Client: The target is an HTH merR-type domain-containing protein from Actinomycetota.

Its sequence is: MVEVKVADGLTVGQVAEASGVAASAVRFYGQHGLISSVRTSGNQRRFGPDAACRVKVARVSQRIGLTVAEVAAVLAELPSDPTPADWGRVHDALVAEAEARIGDLRTQLQLLSSGELLCQL

The starting antibody Fv is: VH: QVQLVQSGAEVKKPGASVKVSCKASGYTRGLGDIHWVRQAPGQGLEWMGYINPHLRRTKYNEKFKGKATMTSDTSASTAYMELSSLRSDDTAVYYCARGLGEFSMLMGYWGQGTTVTVSS VL: DIVMTQSPSTLSASVGDRVTITCKASQSIEKDLAWYQQKPGKAPKLLISDATTLQSGVPSRFSGSGSGTEFTLTISSLQPDDFATYFCQQNEDPPYTFGQGTKLEIK

The predicted pose of the binder on its target:
């Protein structure tokens, strides 16, 4: 179990463990500003208290098929101190996006099941 | 399987410029971070910077600011690096490299390298 | 800039030997270190990420250890295919600097 260090913020390792994603992905998110980080006097990267949740949102978004630019846009919808309503809006947007992608996949499955050769679709 | 194929070797005179291309092929949803790495003859590896075309972000090693310009064409799955005002000490092999996935910083896929020779 | 210093610069060894290559960072990089293998005329190949994580397709005789400022790449029993130049790279803070390299030569 990784404990949060209130005074120093979360390390890359603590965010990775709490979110269930690889440290290299957490570093990617920090490097590109998809989640906010600061550096300590020892030049070590530290993250705010909602970082693990933001990383989980990014992971879910990626798993439903969003590109890196789309994931960045989803995370940008969250303000610096998100309220439960802010999280709810992002949740609803991701559900809607997942529903749309399921619909698209069903359409493509129907085309593949049409009896036509792949080159003729 | 992702492959990075770079443009061919170039011979240039001092003061000229050169544009090296790096085309991604195989299955890939996006280019991710495309890194550029220099290796002068008989020397080690030197990180020059990266471009992420979809996030519209670049990061240059300060040593190469003003010398290198990184661009991309996402419709062609191609990244470019232009070197300007070439000098003899710009002679090197230039590699592009990509992360293992769109969301990875690890340089797991490498192009074959492009030799740029600057001689008078 | 974080300076990465490898030692030794050149290492002579025989097939079957156990070898170690060290990499020192000028400041803590936690575990943000990668190891690469490069053969003459070829692009580098990623071997190890996050100081210790062996990449897919890399033989188990390769291992990495360390954290903070000191890191080690170990090859437990050298094979003919392992004679190459090895580089470490830090991924903590740009520029993402490489060590100067260690050339592993046949004795």
């Amino acid at each position: 179990m990784v404990e949060v260090k209130v005074a120093d913020g979360l390390t890359v390792g603590q965010v990775a463990e709490a979110s269930g994603v690889a440290a290299s992905a957490v570093r990617f998110y920090g490097q590109h500003g998809l989640i906010s980080s600061v550096r300590t006097s020892g030049n070590q990267r530290r993250f705010g208290p909602d970082a693990a949740c933001r990383v989980k949102v990014a992971r879910v978004s990626q798993r439903i098929g969003l590109t890196v630019a789309e994931v960045a846009a989803v995370l940008a919808e969250l303000p610096s101190d998100p309220t439960p309503a802010d999280w709810g809006r992002v949740h609803d947007a991701l559900v809607a996006e997942a529903e749309a992608r399921i619909g698209d996949l069903r359409t493509q499955l129907q085309l593949l099941s049409s009896g036509e050769l792949l080159c003729q679709l | 399987q992702v492959q990075l194929v770079q443009s061919g070797a170039e011979v240039k005179k001092p003061g000229a410029s050169v544009k090296v291309s790096c085309k991604a092929s195989g299955y890939t949803r996006g280019l991710g971070d495309i890194h550029w790495v220099r290796q002068a003859p008989g020397q080690g590896l030197e990180w020059m910077g990266y471009i992420n075309p979809h996030l519209r972000r670049t990061k240059y090693n300060e040593k190469f600011k003003g010398k290198a310009t990184m661009t991309s064409d996402t419709s062609a799955s191609t990244a470019y690096m232009e070197l300007s005002s070439l000098r003899s000490d710009d002679t090197a092999v230039y590699y592009c490299a990509r992360g293992l996935g769109e969301f990875s910083m690890l340089m797991g896929y490498w192009g074959q390298g492009t030799t740029v020779t600057v001689s008078s | 800039d974080i300076v990465m210093t490898q030692s030794p610069s050149t290492l002579s060894a025989s097939v079957g030997d156990r070898v170690t290559i060290t990499c020192k960072a000028s400041q803590s990089i936690e575990k943000d270190l990668a190891w690469y293998q490069q053969k003459p005329g070829k692009a580098p190949k990623l071997l190890i990420s996050d100081a210790t994580t062996l990449q897919s397709g890399v033989p188990s005789r390769f291992s990495g250890s360390g954290s903070g400022t000191e890191f080690t790449l170990t090859i437990s029993s050298l094979q003919p295919d392992d004679f190459a130049t090895y580089f470490c790279q830090q991924n903590e803070d740009p520029p993402y600097t490489f060590g100067q390299g260690t050339k592993l030569e046949i004795k």

Consultant: Every binding verdict here comes from assessing the interface of a predicted structure, so structures and outcomes alike are computed rather than measured.

Client: With each chain numbered sequentially and the starting design as the reference, how does heavy-chain p.Ile34Phe/p.Phe103Glu fare?

Consultant: It is predicted to be damaging. In the reference, heavy-chain Phe103 in CDR-H3 nestles among the target's Phe28, Tyr29, Gln62, Val68 and Val71, while heavy-chain Ile34 makes no consistent contact. The variant has no reliable pose, so neither edit can be singled out. The reference stays.

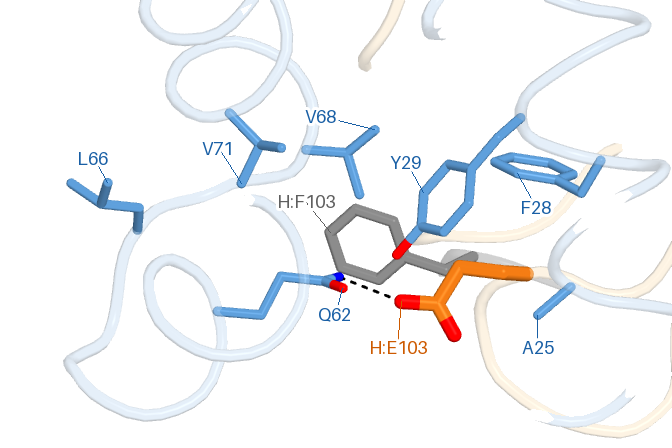
Heavy-chain p.Phe103Glu, with the old side chain gray, the new one orange and target residues, including Phe28, Tyr29 and Val68, blue. Dashes in these pictures mark polar contacts in a single prediction; the text counts only contacts that most of the models share.

Client: What about heavy-chain p.Tyr50His?

Consultant: This edit is predicted to be tolerated, leaving the reference in place. The CDR-H2 tyrosine hydrogen-bonds to target Gln31 and rests against target His32, whereas histidine only grazes His32. New packing by heavy-chain His54 and Leu55 may make up the difference.

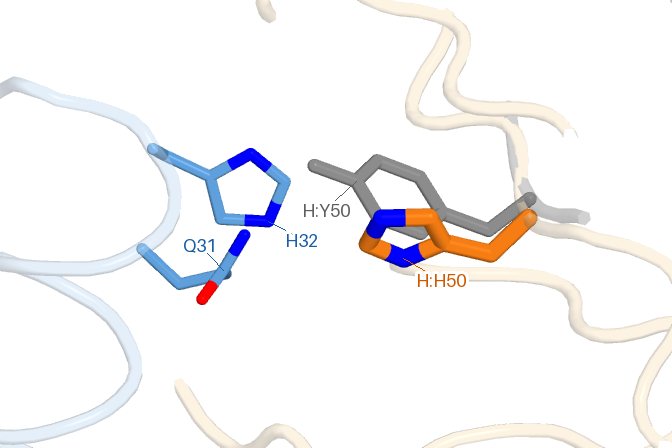
Heavy-chain p.Tyr50His beside target Gln31 and His32.

Client: And heavy-chain p.Phe103Leu?

Consultant: That is predicted to be damaging and is dropped. Leucine remains hydrophobic but may fit the surface around target Phe28, Tyr29 and Val68 less well than the ring does. Without a dependable model of the complex, this is only an inference.

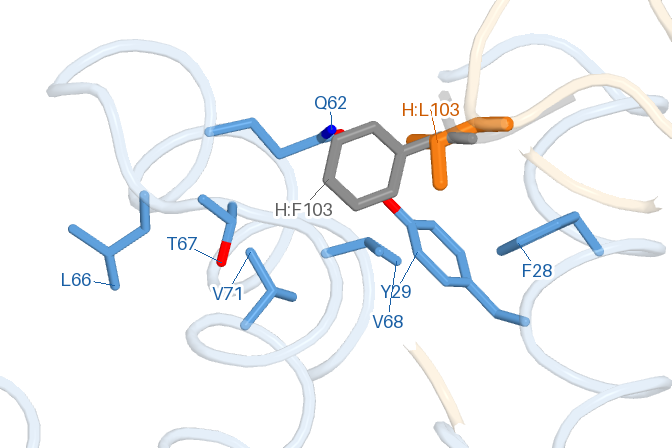
Heavy-chain p.Phe103Leu among target Phe28, Tyr29, Gln62, Val68 and Val71.

Client: What happens with heavy-chain p.Asp33Glu/light-chain p.Asn91Leu?

Consultant: The pair is predicted to be advantageous and becomes the reference. In CDR-H1, the longer Glu33 keeps aspartate's hydrogen bond and packing with target His32, though not its contact with target Phe28. In CDR-L3, Asn91 merely brushes target Arg27, while Leu91 hydrogen-bonds through its backbone to target Gln31. Any residue has a backbone, so the leucine may act indirectly. Heavy-chain Tyr50 meanwhile loses its bond to Gln31, and the net gain cannot be assigned to either edit.

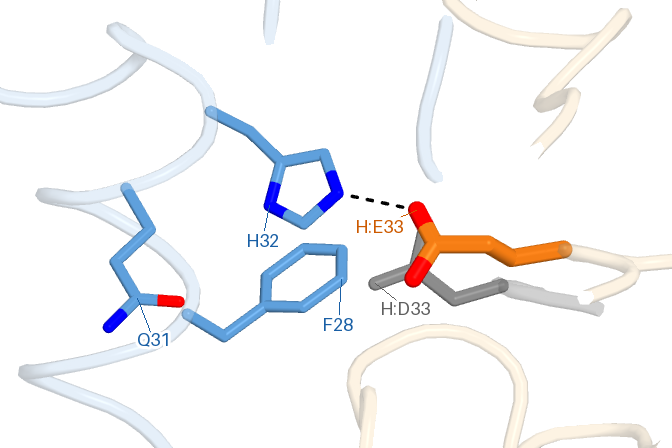
Heavy-chain p.Asp33Glu with target Phe28, Gln31 and His32.

Client: How does heavy-chain p.Arg29Trp/p.Arg57Tyr compare?

Consultant: It is predicted to be severely damaging, so the reference stands. Both arginines hydrogen-bond to the target's backbone, Arg29 in CDR-H1 at Gly65 and Arg57 in CDR-H2 at His32. Bulky rings may be hard to accommodate in place of these flexible side chains, but no trustworthy pose emerges to show which edit matters.

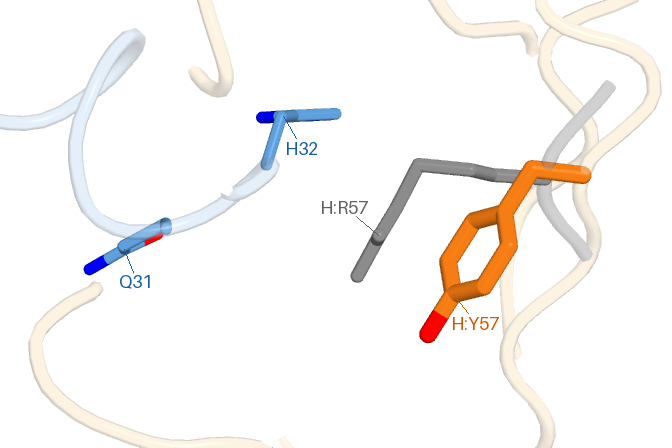
Heavy-chain p.Arg57Tyr near target Gln31 and His32, with the variant laid onto the earlier design's pose.

Client: What does heavy-chain p.Arg57Asp do?

Consultant: Aspartate here is predicted to be advantageous, and it enters the reference. It still packs against target His32, but hydrogen-bonds to the histidine's side chain instead of its backbone. A short hydrogen-bond acceptor plausibly suits that ring. Nearby, heavy-chain Tyr50 regains its bond to target Gln31, and heavy-chain Leu55 and Phe103 pick up target Phe28 and Tyr29, respectively, although some other packing is lost.

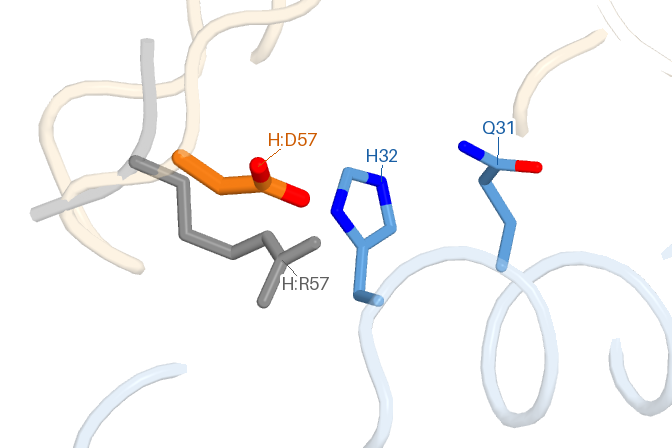
Heavy-chain p.Arg57Asp next to target Gln31 and His32.

Client: And heavy-chain p.Leu55Phe?

Consultant: This one is predicted to be strongly damaging, so leucine stays. From CDR-H2, it fits against a largely nonpolar target patch of Phe28, His32, Leu34 and Val68. Phenylalanine may be too large for that space, though the variant cannot be placed with enough confidence to show a clash.

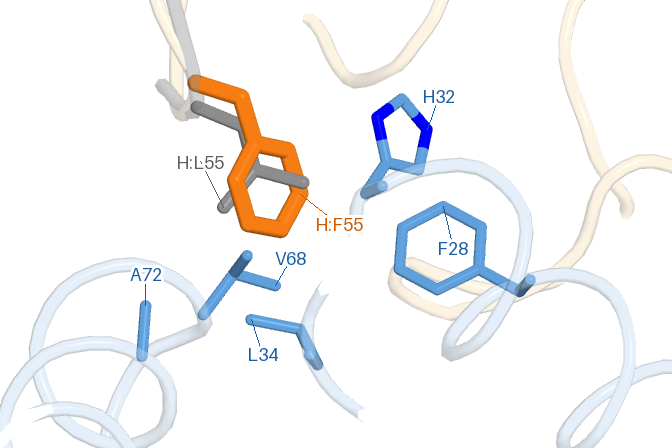
Heavy-chain p.Leu55Phe amid target Phe28, His32, Leu34, Val68 and Ala72.

Client: What about heavy-chain p.Leu106Ser/light-chain p.Asp93Glu?

Consultant: Together they are predicted to be damaging, and neither is kept. Serine gives up the CDR-H3 leucine's packing against target Ser24. In CDR-L3, glutamate retains the hydrogen bond to target Asn43 but loses aspartate's salt bridge and packing with target Arg39. The charge is unchanged, which suggests that side-chain length matters there. Either edit could account for the decline.

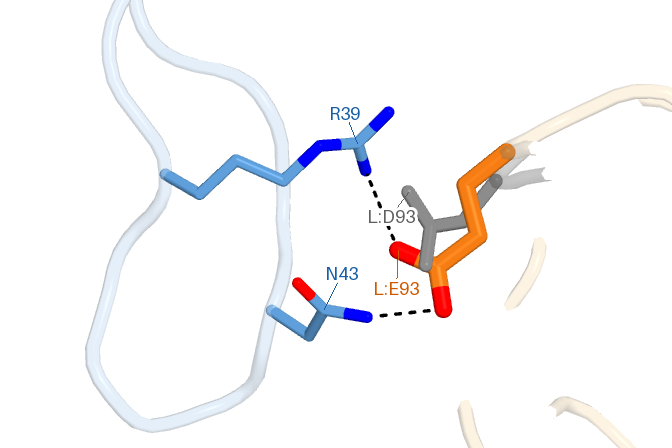
Light-chain p.Asp93Glu beside target Arg39 and Asn43.

Client: How does light-chain p.Glu30Met come out?

Consultant: It is predicted to be tolerated, with no real change, so the reference keeps glutamate. The CDR-L1 salt bridge to target Arg46 disappears and methionine finds no stable partner. That bridge may contribute little overall, as often happens when water competes for the charges.

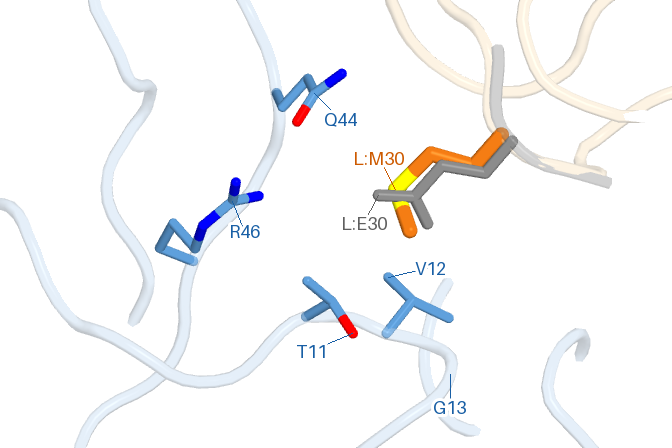
Light-chain p.Glu30Met with target Thr11, Val12, Gln44 and Arg46.

Client: And heavy-chain p.Met105Leu?

Consultant: The edit is predicted to be advantageous and is carried forward. Methionine in CDR-H3 lies against target Phe28 and Gln31, and leucine touches both while adding target Arg27. Its branched, less flexible side chain may settle better on this helix. Light-chain Pro94 also gains contact with target Gln31, while heavy-chain Glu102 leaves target Thr67.

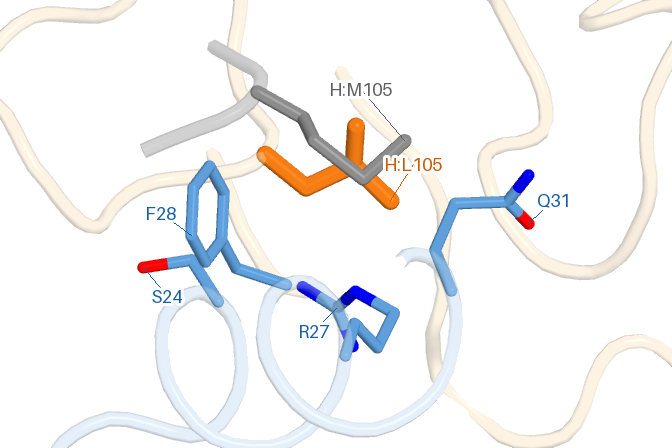
Heavy-chain p.Met105Leu alongside target Ser24, Arg27, Phe28 and Gln31.

Client: What comes of heavy-chain p.Asn52Phe/light-chain p.Leu91Tyr?

Consultant: The combination is predicted to be severely damaging and is set aside. Heavy-chain Asn52 only skims target Phe28 and His32, whereas phenylalanine presses against both and against Val68. However, its CDR-H2 neighbours His54, Leu55 and Asp57 lose packing on those same target residues, so the ring may displace them. Light-chain Leu91, by now just brushing target Arg27, becomes a tyrosine with no lasting contact and may share the blame.

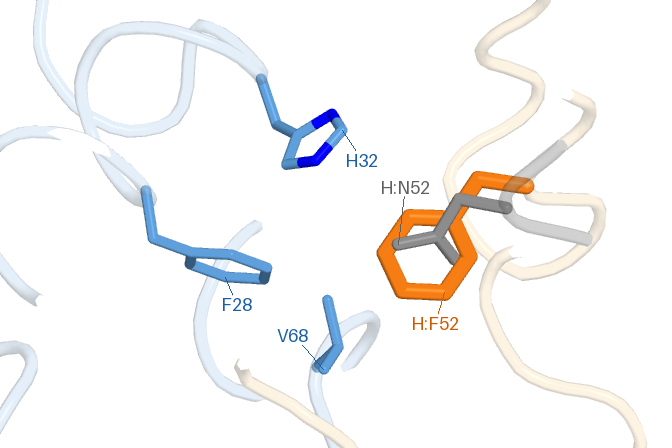
Heavy-chain p.Asn52Phe near target Phe28, His32 and Val68.

Client: What about light-chain p.Asp32Ala?

Consultant: Alanine is predicted to be advantageous, giving a new reference. This CDR-L1 position keeps its packing against target Arg27 but loses the salt bridge, so the contacts do not explain the gain. Possibly a second acid is unnecessary when light-chain Asp50 already pairs with that arginine.

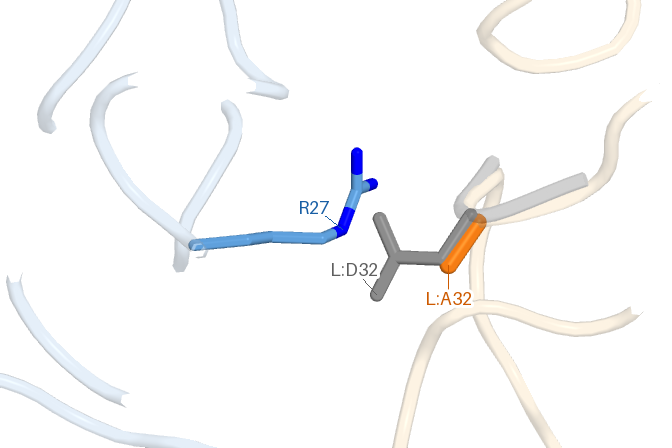
Light-chain p.Asp32Ala next to target Arg27.

Client: How does heavy-chain p.Arg29Gly/p.Asn52Met fare?

Consultant: It is predicted to be highly damaging, and the reference holds. Glycine removes the arginine's hydrogen bond to the target backbone, here at Leu66, and may loosen CDR-H1. Methionine packs against target Phe28, which asparagine hardly reaches, but heavy-chain Glu33 and Leu55 lose their respective hydrogen bond and packing with target His32. Crowding at position 52 is again plausible, though the edits are not separated.

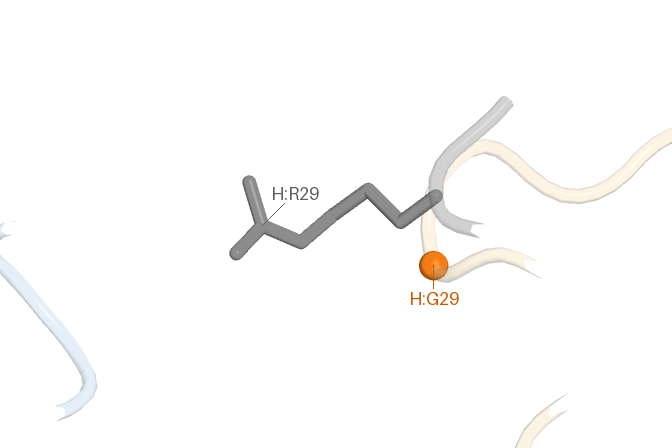
Heavy-chain p.Arg29Gly, with the old binder laid onto the new pose and no target residue close enough to draw.

Client: And heavy-chain p.Glu33Tyr?

Consultant: Tyrosine is predicted to be severely damaging, so glutamate remains. Both acids seen at this position hydrogen-bond to target His32, and a large neutral ring probably cannot reproduce that arrangement. The variant yields no credible pose in which to check this.

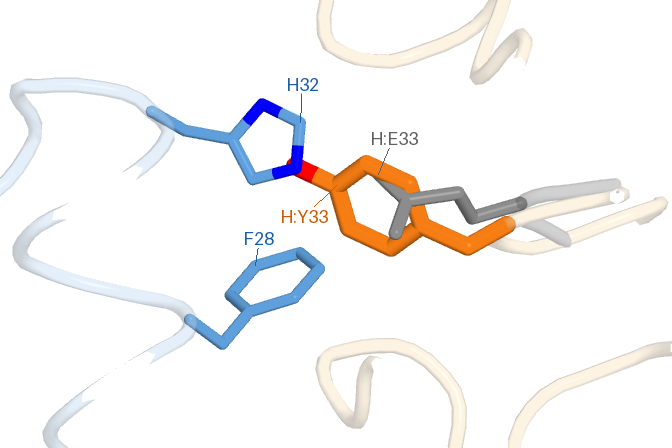
Heavy-chain p.Glu33Tyr near target Phe28 and His32, with the variant laid onto the earlier design's pose.

Client: What does heavy-chain p.His54Asp do?

Consultant: It is predicted to be tolerated, about level with the reference, and is not adopted. Either side chain rests against target Val68, suggesting that this CDR-H2 contact does not depend on the ring.

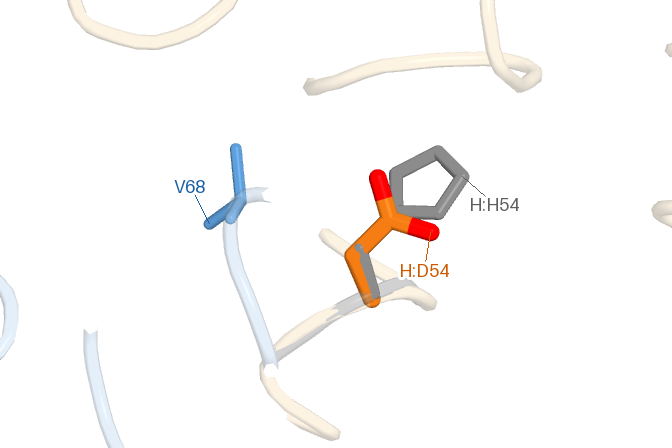
Heavy-chain p.His54Asp beside target Val68.

Client: What about heavy-chain p.Phe103Glu/p.Ser104Asp?

Consultant: This pair is predicted to be advantageous and joins the reference. Glu103 loses target Val71 but preserves the packing against Phe28, Tyr29, Gln62 and Val68, adding a hydrogen bond to Tyr29. Its methylene groups may replace part of the ring's surface while its carboxylate meets the tyrosine hydroxyl. Asp104 hydrogen-bonds to target Ser24, which the old serine only grazes. Heavy-chain Leu105 gains a backbone-to-backbone bond with Ser24 as heavy-chain Leu106 loses its packing there.

Glu103 also appears in the damaging variant with heavy-chain p.Ile34Phe. Both its partner edit and the surrounding design differ here, so its individual effect remains unknown.

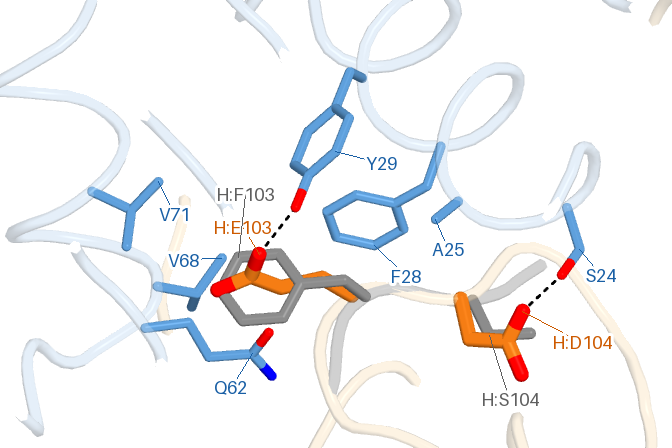
Heavy-chain p.Phe103Glu/p.Ser104Asp among target Ser24, Phe28, Tyr29, Gln62 and Val68.

Client: How does heavy-chain p.Asp57Thr/p.Glu102Asp compare?

Consultant: The variant is predicted to be tolerated, with no gain to displace the reference. Threonine keeps the hydrogen bond to target His32 without aspartate's packing, consistent with a short polar residue sufficing at position 57. In CDR-H3, either acid at position 102 makes only glancing contact with the target.

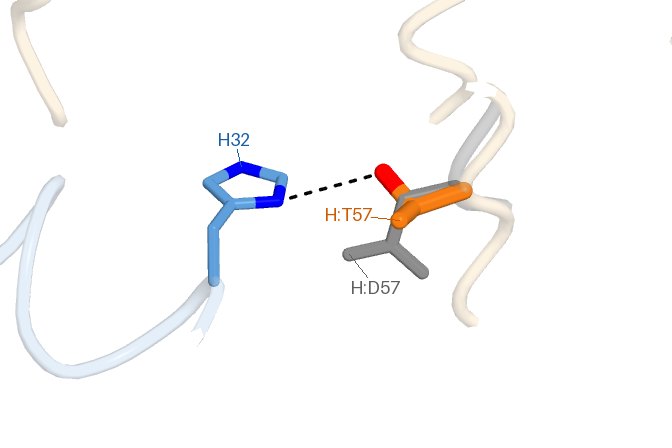
Heavy-chain p.Asp57Thr next to target His32.

Client: Which design is best overall?

Consultant: It is the reference that emerges with heavy-chain p.Phe103Glu/p.Ser104Asp. In full, it carries heavy-chain p.Asp33Glu/p.Arg57Asp/p.Phe103Glu/p.Ser104Asp/p.Met105Leu and light-chain p.Asp32Ala/p.Asn91Leu. This set is predicted to be strongly advantageous over the start, and its interface is modelled with confidence.

Its sequence is: VH: QVQLVQSGAEVKKPGASVKVSCKASGYTRGLGEIHWVRQAPGQGLEWMGYINPHLRDTKYNEKFKGKATMTSDTSASTAYMELSSLRSDDTAVYYCARGLGEEDLLMGYWGQGTTVTVSS VL: DIVMTQSPSTLSASVGDRVTITCKASQSIEKALAWYQQKPGKAPKLLISDATTLQSGVPSRFSGSGSGTEFTLTISSLQPDDFATYFCQQLEDPPYTFGQGTKLEIK

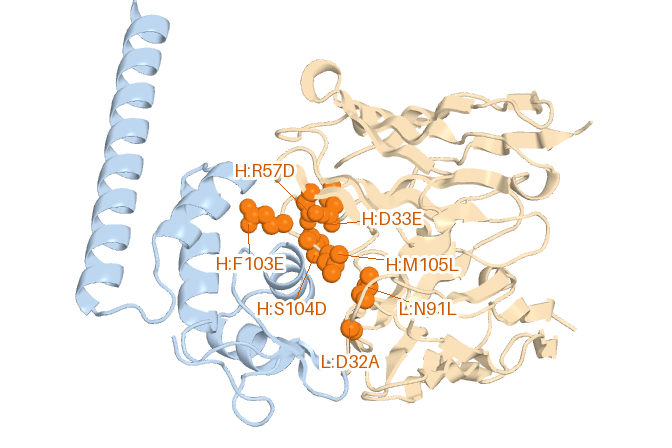
The whole final complex, with the target pale blue, the binder pale orange and side chains that differ from the start as orange spheres.

Client: What does this target want from a binder?

Consultant: The predictions favor a close fit around the target helix bearing Ser24, Arg27, Phe28, Tyr29, Gln31 and His32. Toward His32, they favor an acid at heavy-chain 33 and a short polar residue, aspartate or threonine, at heavy-chain 57. Leucines at heavy-chain 55 and 105 suit the surface around Phe28. At heavy-chain 103, phenylalanine outranks leucine, while glutamate paired with Asp104 improves on phenylalanine, with hydrogen bonds to target Tyr29 and Ser24.

The light chain faces the target's arginines, with Asp50 meeting Arg27, and Glu92 and Asp93 meeting Arg39. Not every salt bridge helps predicted binding, however: alanine is preferred at light-chain 32, and the acid at light-chain 30 is replaceable. Heavy-chain 50, 54 and 102 also allow some variation.

The clearest things to avoid are tyrosine at heavy-chain 33 and phenylalanine at heavy-chain 55. With less certainty, because the evidence comes from paired edits, the predictions favor keeping heavy-chain Arg29 against the target backbone, retaining heavy-chain Ile34 and light-chain Asp93, and avoiding larger side chains at heavy-chain 52 and light-chain 91.